# Design review: an antibody Fv against CutA

The starting design was an antibody Fv modelled against the periplasmic divalent cation tolerance protein CutA from Streptomyces lividans.

Target: MDHEIVIAQTTSDDEEQAKSLARGAVESKLAAGVHIDAPITAFYWWQGKVEAAQEWRISYMTSSDRLPALEAWLHERHPYDVPQWVTLPVTGGSEAYLSWVVDETRPQ

Starting design: VH: QVQLVESGGGVVQPGRSLRLSCAASGFTLSDSAMHWVRQAPGKGLEWVALIKRDPNYKYYSDSVKGRFTISRDNSKNTLYLQLKSLRPDDTAVYYCVGADSKHYSHMFDHWGQGTLVTVSS VL: DIQMTQSPSSLSASIGDRVTITCRASRHIRNKLNWYQHKPGRAPKLLIYEASKLDAGVPSRFSGSGSGTDFTFTISSLQPEDFATYYCQQSYDIKSAFGGGTKVDIK

The predicted pose of the binder on its target:
């Protein structure tokens, strides 16, 4: 079984929404584990100005075969119009951990 | 500049259908989340529907879910609301609304003038 | 779904008066609360977003405060053009909702 492991990332400016987006993904077997970072400061252009905002970064540890389903699931529930969605390949890790990620992300 | 113009309102009997249109100028609909908001006579504002910039994501209030369909045609820069199985309590002025979209699809900063839908026997 | 309770439903005031309107959410919505002005025959106009931030071009006599579930909208000195209906709107959920409105009439 050839499943690559990926980290998918989004953000939310509300901690309770971030927790909901994390918990729901694990419950649905769309991610094996999810990290919510301590709050970060994001800078971006909005309405002709550079704005600063507090956000929570959400990092999903998942398998590549589940990534399309996770993306769709996230967009159905994320209140942002265009939520951040970026993916990072995992180029290595312990065999036991990576196998666990695959096992925990099998479709229900 | 920015102008949203609704059309397609009118008087119809219960159970009938209408399609509302919202033509945009000075504003590209595909760059924004788009909403419909309505106001029944003598009542407050009610959110009706949302289509995100990605048009696969559409959301409806419980009062219209299953009966109304939001859509847009980017080539015509036009937003639509298909109203089916109309009821007297769907009588309202319907507003086309654009939301400034960086973090929030729900901040309503561009409104059309509204089009009146009257549902009566 | 999050219900928004706005009070009062109407009030009468004189030019120069301080006007205060409240809005309560049925659940914690942090600062995801907007305020709109609506005059008959016109489209609604956004005044305040994120509970307290004035939209561009909105006069400074308008202000908002609050967080969590309890929010306040204030007009510091009522002007003739401010007689209108005012609405709060939560932007916390993807399915948004408005308060019932507050009609501000001349006394």
């Amino acid at each position: 079984m050839d499943h690559e492991i990926v980290i998918a990332q989004t953000t939310s400016d509300d901690e309770e929404q971030a927790k909901s987006l994390a918990r729901g993904a694990v419950e649905s077997k769309l991610a094996a584990g999810v990290h919510i970072d301590a709050p970060i400061t994001a800078f971006y252009w909005w309405q002709g100005k550079v704005e600063a905002a507090q956000e929570w970064r959400i990092s999903y540890m998942t398998s590549s075969d589940r990534l399309p389903a996770l993306e769709a699931w996230l967009h159905e529930r994320h209140p942002y119009d265009v939520p951040q969605w970026v993916t990072l390949p995992v180029t290595g890790g312990s065999e036991a951990y990576l196998s666990w990620v695959v096992d925990e992300t099998r479709p229900q | 500049q920015v102008q949203l113009v609704e059309s397609g309102g009118g008087v119809v009997q219960p159970g009938r259908s209408l399609r509302l249109s919202c033509a945009a100028s000075g504003f590209t609909l595909s760059d924004s989340a788009m909403h419909w908001v309505r106001q029944a006579p003598g009542k407050g504002l009610e959110w009706v529907a949302l289509i995100k910039r990605d048009p696969n994501y559409k959301y409806y209030s419980d009062s219209v879910k299953g009966r109304f369909t939001i859509s847009r045609d980017n080539s015509k820069n036009t937003l639509y609301l298909q109203l089916k199985s109309l009821r007297p309590d769907d009588t309202a002025v319907y507003y086309c609304v654009g939301a400034d979209s960086k973090h929030y699809s729900h901040m309503f900063d561009h409104w059309g003038q509204g089009t009146l839908v009257t549902v009566s026997s | 779904d999050i219900q928004m309770t706005q009070s009062p439903s109407s009030l009468s005031a004189s030019i120069g008066d301080r006007v205060t309107i409240t809005c309560r959410a049925s659940r914690h919505i942090r600062n995801k609360l907007n305020w709109y002005q609506h005059k008959p025959g016109r489209a609604p106009k956004l005044l305040i977003y994120e509970a307290s931030k004035l939209d561009a071009g909105v006069p400074s006599r308008f202000s908002g405060s609050g967080s969590g579930t309890d929010f306040t909208f204030t007009i510091s000195s009522l002007q003739p053009e401010d007689f209108a209906t005012y609405y709060c709107q939560q932007s916390y959920d993807i399915k948004s909702a408005f308060g019932g409105g507050t009609k501000v009439d001349i006394k």

All structures here were predicted, and every binding outcome came from scoring their interfaces, not from measurement. The prefixes H: and L: mark the binder's heavy and light chains, each numbered sequentially; unprefixed residues belong to the target.

The Fv sat on a largely acidic surface. In CDR-H2, H:K52 and H:R53 gripped the loop from H78 to V82, while H:Y57 and H:Y59 met the helix at H75 and E76. CDR-H3 reached Y44, W46, Y80 and D13, and the light chain covered D13, D14 and Q17. Each candidate was compared with the baseline, the best design up to that point.

## 1. Heavy position 103

The edit was H to F at position 103 in CDR-H3, where H:H103 hydrogen-bonded to Y44 and packed against Y44 and Y80. It was predicted to be neutral. H:F103 only grazed Y80 and D81, suggesting that the histidine's hydrogen bond was dispensable.

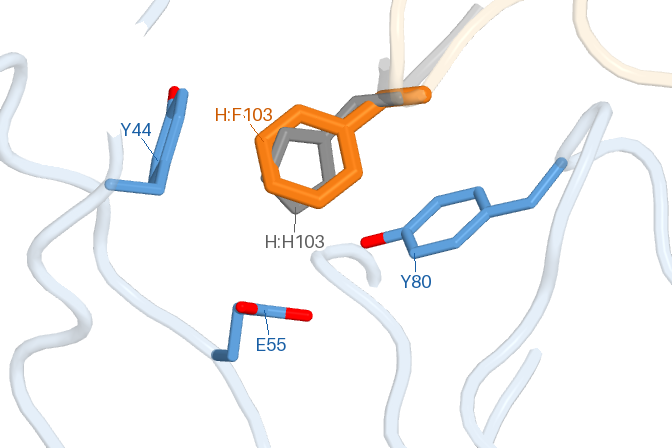
H to F at H:103 near Y44, E55 and Y80, with the old side chain gray, the new one orange and target residues blue. Only one of the repeated predictions is pictured each time, with dashes for its possible hydrogen bonds; the text goes by what most predictions agree on, which may be fewer bonds.

## 2. Heavy positions 103 and 105

H to F at position 103 was paired with S to P at position 105, where H:S105 rested on D81. The candidate ranked level with the baseline. H:F103 lay against Y44 and Y80, and H:P105 against P79, Y80 and D81. H:K102 gained backbone hydrogen bonds to D81 and V82 but left W46, so the loop seemed to rearrange without net benefit.

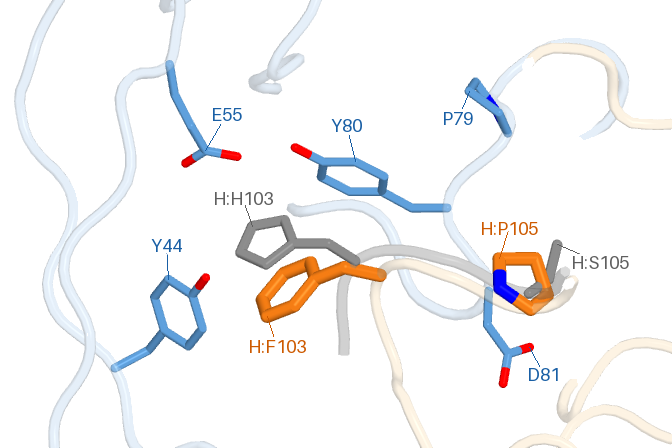
H to F at H:103 and S to P at H:105, with Y44, P79, Y80 and D81.

## 3. Heavy positions 31 and 103

D to E at position 31, a CDR-H1 site without steady target contact, accompanied H to F at position 103. The prediction was essentially unchanged. H:E31 stayed free, while H:F103 kept the histidine's aromatic neighbours and made a backbone hydrogen bond to D81. Either ring apparently fitted.

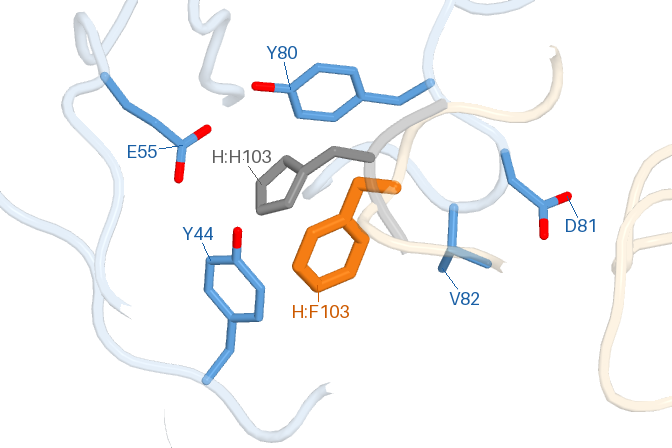
H to F at H:103, with Y44, Y80, D81 and V82.

## 4. Heavy positions 53 and 102, light position 49

The heavy chain took R to H at position 53 and K to L at position 102, and the light framework took Y to A at position 49. H:R53 had formed a salt bridge with D81; the other two had touched W46.

This candidate ranked worse. H:H53 kept a backbone bond to D81 but no salt bridge, H:L102 still met W46, and L:A49 lost contact. Removing positive charge and aromatic packing could both have hurt, but the edits were not separated.

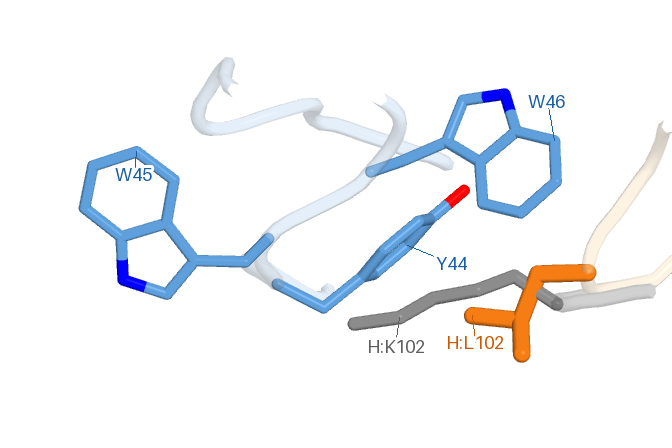
K to L at H:102, with Y44, W45 and W46.

## 5. Heavy position 101

S to G at position 101 trimmed H:S101, which only brushed W46 and D81. The score could not separate this candidate from the baseline. H:G101 still skimmed W46, and the hydroxyl seemed to have contributed little.

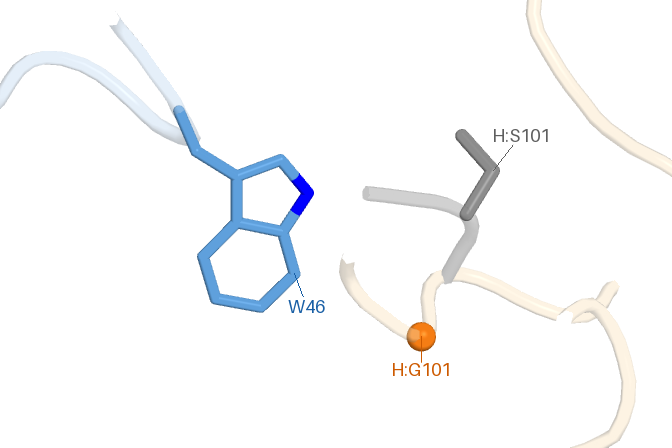
S to G at H:101 near W46, with the old binder overlaid on the new pose.

## 6. Light position 94

In CDR-L3, I to K at position 94 replaced L:I94, which lightly touched E76, H78 and P79. The edit was predicted to weaken binding. L:K94 formed a salt bridge with E76, but H:K52 lost its bond to the H78 backbone and its packing on D81. The new ion pair may have come at the expense of a better anchor.

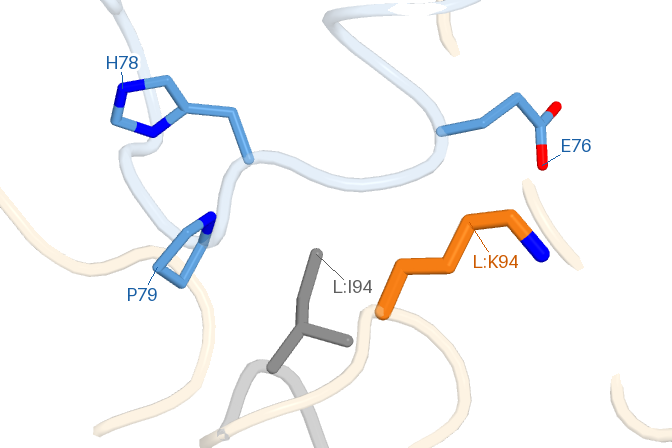
I to K at L:94, with E76, H78 and P79.

## 7. Heavy positions 101 and 105

S to G at position 101 was combined with S to P at position 105, replacing the CDR-H3 serines beside W46 and D81. The pair came out ahead in the prediction and entered the baseline.

H:G101 skimmed W46 and H:P105 rested on D81, much as before, so these contacts did not explain the gain. Glycine permits unusual backbone angles and proline restricts them, and together they may have favored a better loop shape. Neither edit had helped in its earlier setting.

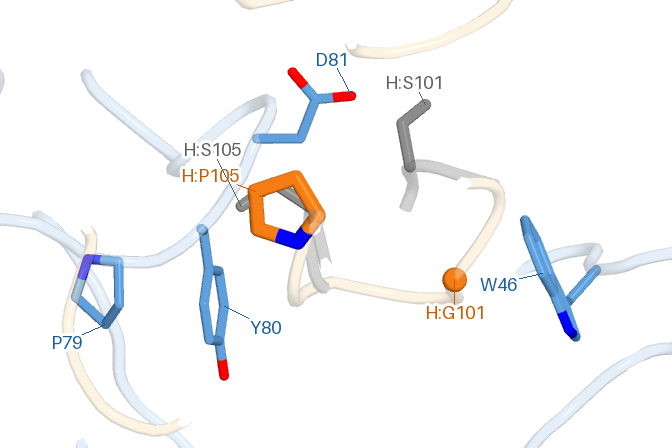
S to G at H:101 and S to P at H:105, with W46, P79, Y80 and D81.

## 8. Heavy position 109

D to S at position 109 removed the charge of H:D109, a CDR-H3 residue with no steady target contact. The ranking held about even. H:S109 also stayed clear of the target, and a new bond from H:K102 to Y44 brought no evident advantage.

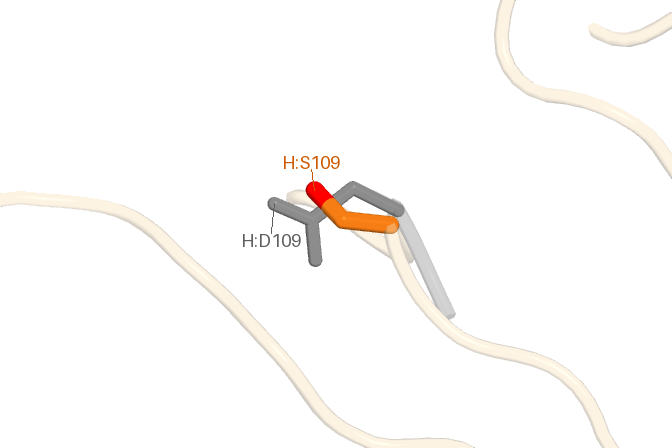
D to S at H:109, with no target residue close enough to draw.

## 9. Heavy positions 57 and 105

Y to R at position 57 came with P to E at position 105. H:Y57 had leaned on H75, and H:P105 on D81. The candidate was far inferior by the score.

H:R57 still reached H75, but H:E105 lost contact and H:H103 gave up a hydrogen bond to E55. Glutamate may have been repelled by D81 or loosened the loop, though losing the tyrosine could also have mattered.

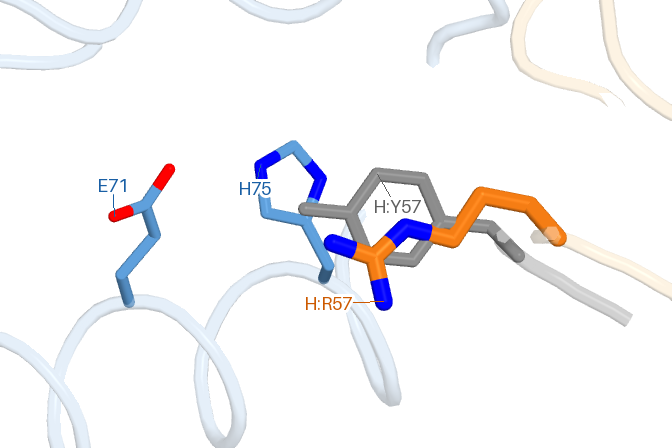
Y to R at H:57, with E71 and H75.

## 10. Light position 92

Y to D at position 92 replaced L:Y92, which packed against and hydrogen-bonded to D14 and Q17. The edit was predicted to be deleterious. L:D92 merely grazed P79, and the salt bridge from L:K32 to D13 disappeared. A short acidic side chain probably could neither replace the ring nor sit comfortably near these aspartates.

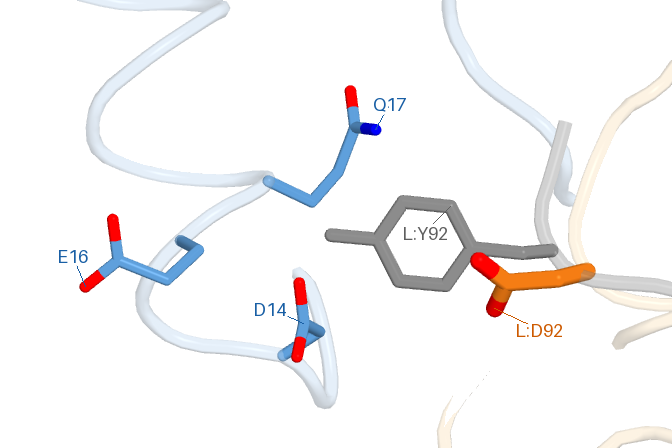
Y to D at L:92, with D14, E16 and Q17.

## 11. Heavy position 104

Y to N at position 104 shortened H:Y104, which by then hydrogen-bonded to D13 and Q17 and lay against D13, P79 and Y80. The candidate ranked about the same.

H:N104 made no steady contact, and the salt bridges from H:R53 to D81 and H:K102 to E51 vanished. New contacts from H:R53 to W46 and from H:D100 to W46 and Q47 may have compensated.

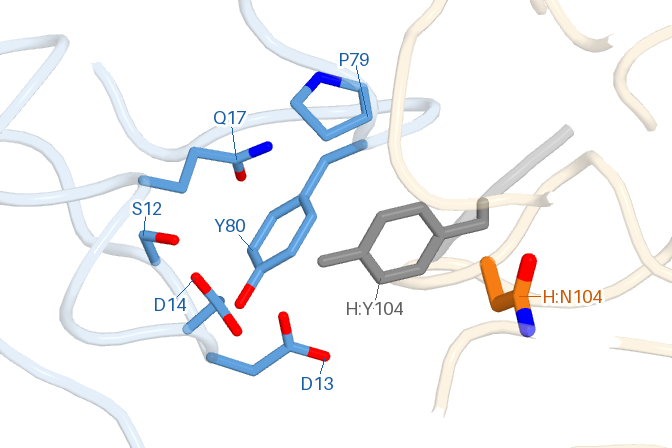
Y to N at H:104, with D13, Q17, P79 and Y80.

## 12. Light position 30

In CDR-L1, R to G at position 30 removed the side chain of L:R30, which had salt bridges with D13 and D14 and a hydrogen bond to the D13 backbone. The edit was predicted to strengthen binding and was carried forward.

L:G30 hardly touched D14, but L:H28 now packed against and hydrogen-bonded to it, and H:Y57 gained a bond to H75. Exposed salt bridges often contribute little, and losing the long arginine may have let the loop settle better.

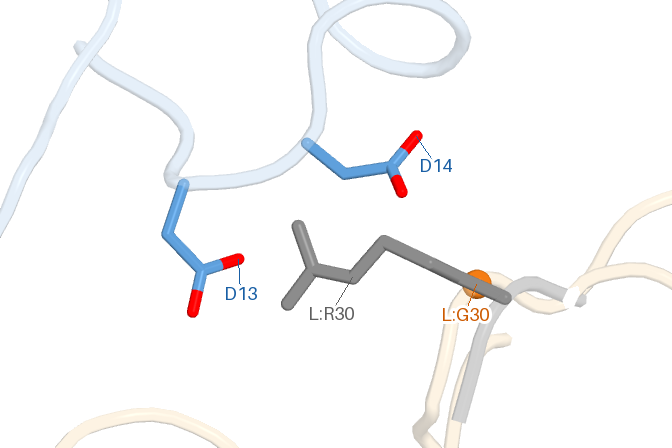
R to G at L:30, with D13 and D14.

## 13. Heavy positions 31 and 103, light position 30

The heavy edits D to E at position 31 and H to F at position 103 joined light G to N at position 30. H:D31 was free and L:G30 nearly so, while H:H103 bonded to Y44, E55 and the D81 backbone. The set was predicted to be neutral.

H:F103 nestled among D13, Y44, A53, E55 and Y80, L:N30 bonded to D14, and H:E31 stayed free. H:Y104 and L:Y92 each lost a contact with Q17, perhaps cancelling any gain.

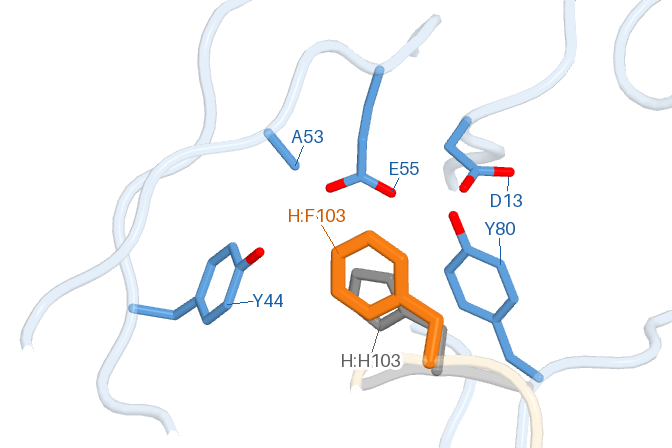
H to F at H:103, with D13, Y44, A53, E55 and Y80.

## 14. Heavy position 52

K to H at position 52 replaced H:K52, which hydrogen-bonded to the backbone of H78 and Y80 and touched D81. The candidate fell behind in the prediction. H:H52 bonded to the D81 backbone instead, and H:Y57 lost its bond to H75. Histidine, shorter and mostly uncharged, probably could not reach the carbonyls that lysine had bridged.

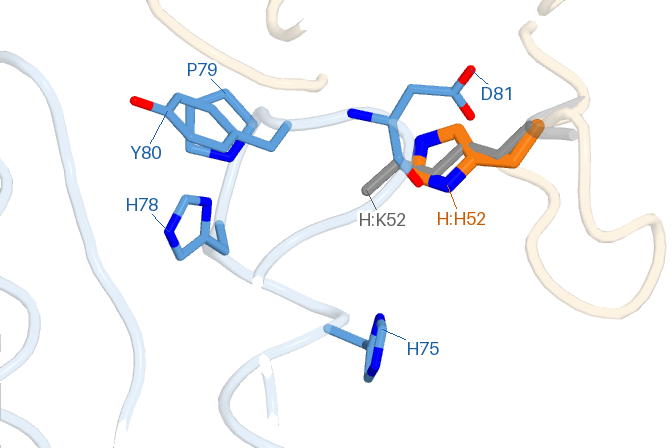
K to H at H:52, with H75, H78, Y80 and D81.

## 15. Heavy position 56

N to K at position 56 altered H:N56, a CDR-H2 residue lacking steady target contact. Predicted binding stayed about level. H:K56 found no partner either, suggesting that positive charge away from the interface offered little.

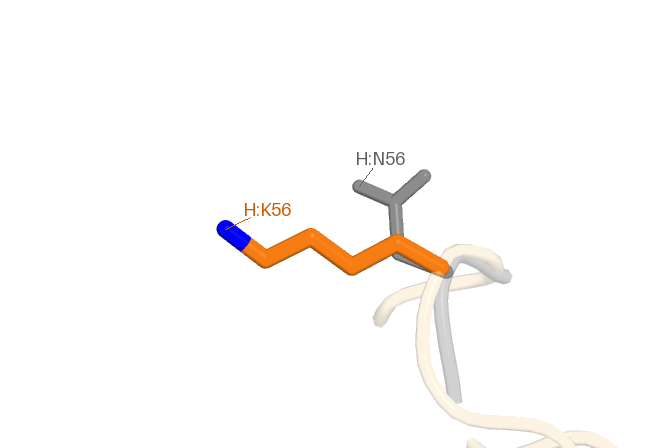
N to K at H:56, with no target residue within drawing range.

## 16. Heavy positions 57 and 104, light position 92

Heavy Y to T at position 57 and Y to R at position 104 came with light Y to K at position 92. H:Y57 had engaged H75; H:Y104 had met D13, Q17, P79 and Y80; and L:Y92 had covered D14 and Q17. The candidate ranked far worse.

H:T57 scarcely reached H75. H:R104 turned to W46 and paired with E51, while H:K102 left Y44 and W46. L:K92 paired with D14 and E16. The new salt bridges apparently could not replace the aromatic packing, though no single edit could be blamed.

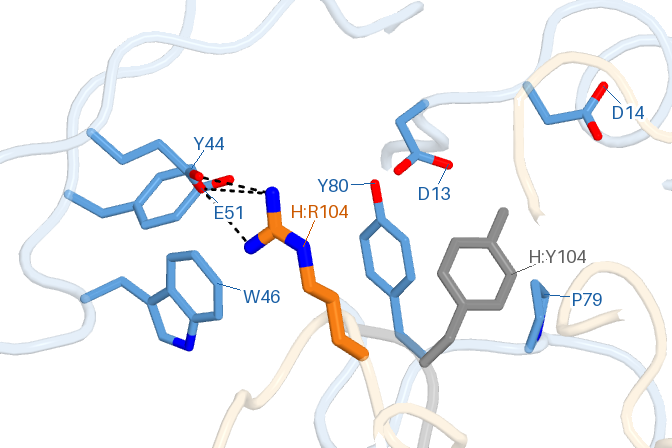
Y to R at H:104, with D13, W46, E51, P79 and Y80.

## 17. Heavy position 103, light position 30

Heavy H to F at position 103, beside Y44, E55 and Y80, was paired with light G to N at position 30, at the edge of D14. The result was neither better nor worse by the score. H:F103 again packed broadly and L:N30 bonded to D14, but contacts with Q17 and the packing of L:H28 on D14 were lost. The resemblance to candidate 13 suggested that H:31 mattered little.

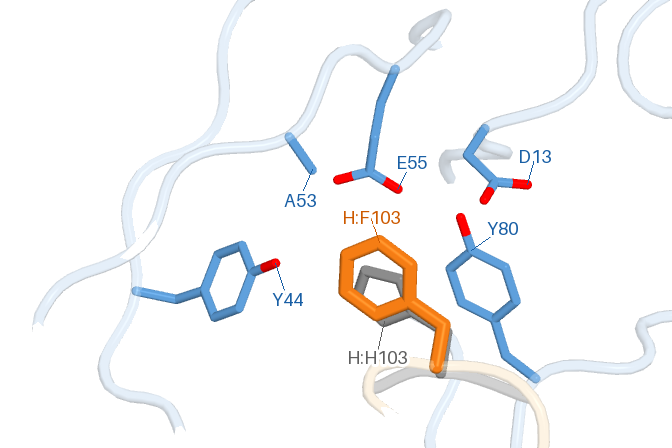
H to F at H:103, among D13, Y44, A53, E55 and Y80.

## 18. Heavy positions 31 and 103, light position 91

Heavy D to E at position 31 and H to F at position 103 were joined by light S to G at position 91. Of the old residues, only H:H103 had steady contacts, with Y44, E55, Y80 and D81. The combination was predicted to be beneficial and became the baseline.

H:F103 spread across D13, Y44, A53, E55 and Y80 and kept the backbone bond to D81, this time without losses at Q17. H:E31 and L:G91 made no steady contact. The glycine may have eased the neighbouring loops into place, but it was never tried alone.

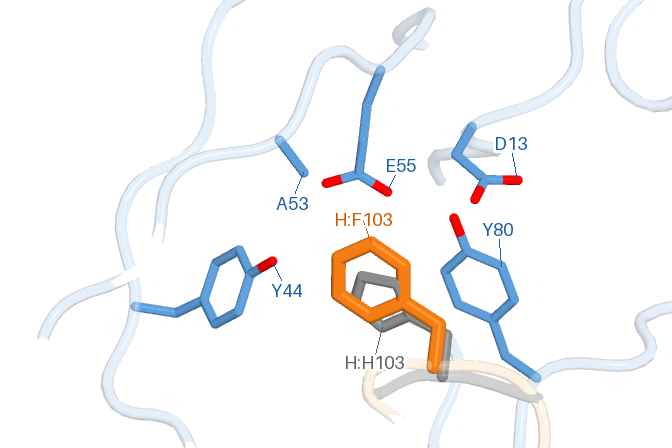
H to F at H:103, shown with D13, Y44, A53, E55 and Y80.

## The final design

Candidate 18 was the best overall and ranked far better than the start, with a confidently predicted interface. It carried H:E31, H:G101, H:F103, H:P105, L:G30 and L:G91.

Final design: VH: QVQLVESGGGVVQPGRSLRLSCAASGFTLSESAMHWVRQAPGKGLEWVALIKRDPNYKYYSDSVKGRFTISRDNSKNTLYLQLKSLRPDDTAVYYCVGADGKFYPHMFDHWGQGTLVTVSS VL: DIQMTQSPSSLSASIGDRVTITCRASRHIGNKLNWYQHKPGRAPKLLIYEASKLDAGVPSRFSGSGSGTDFTFTISSLQPEDFATYYCQQGYDIKSAFGGGTKVDIK

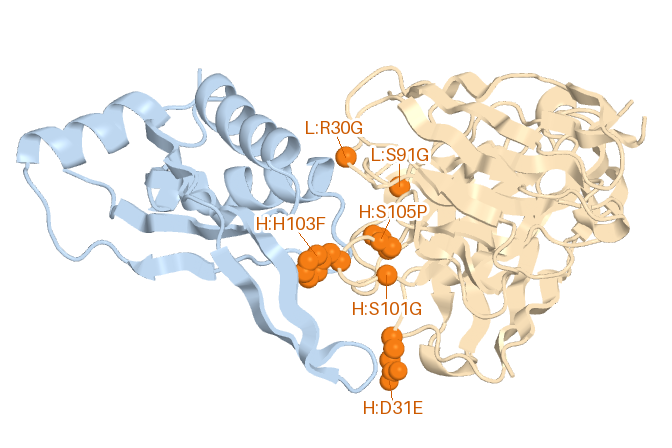
The final complex, with the target pale blue, the binder pale orange and side chains that differ from the start as orange spheres.

## What the predictions favored

The predictions favored a firm hold on the loop from H78 to V82. Lysine at H:52 supplied the reach to its backbone, and arginine at H:53 paired with D81, although that arginine was never edited alone. In CDR-H3, glycine at H:101 with proline at H:105 was preferred. H:103 accepted either histidine or phenylalanine against Y44 and Y80, while H:Y104 proved replaceable by asparagine despite its broad contacts.

Around this core, the better-ranked designs kept tyrosine at L:92 against D14 and Q17, tyrosine at H:57 against H75, and hydrophobic isoleucine at L:94 beside P79. Glycine was favored over arginine at L:30, with L:H28 taking up D14 and L:K32 pairing with D13.

The predictions argued against acidic residues near the target's aspartates, as at L:92 and possibly H:105, and against trading packing side chains for lysine or arginine merely to gain salt bridges. On this acidic surface, they favored loop fit and aromatic packing over added positive charge.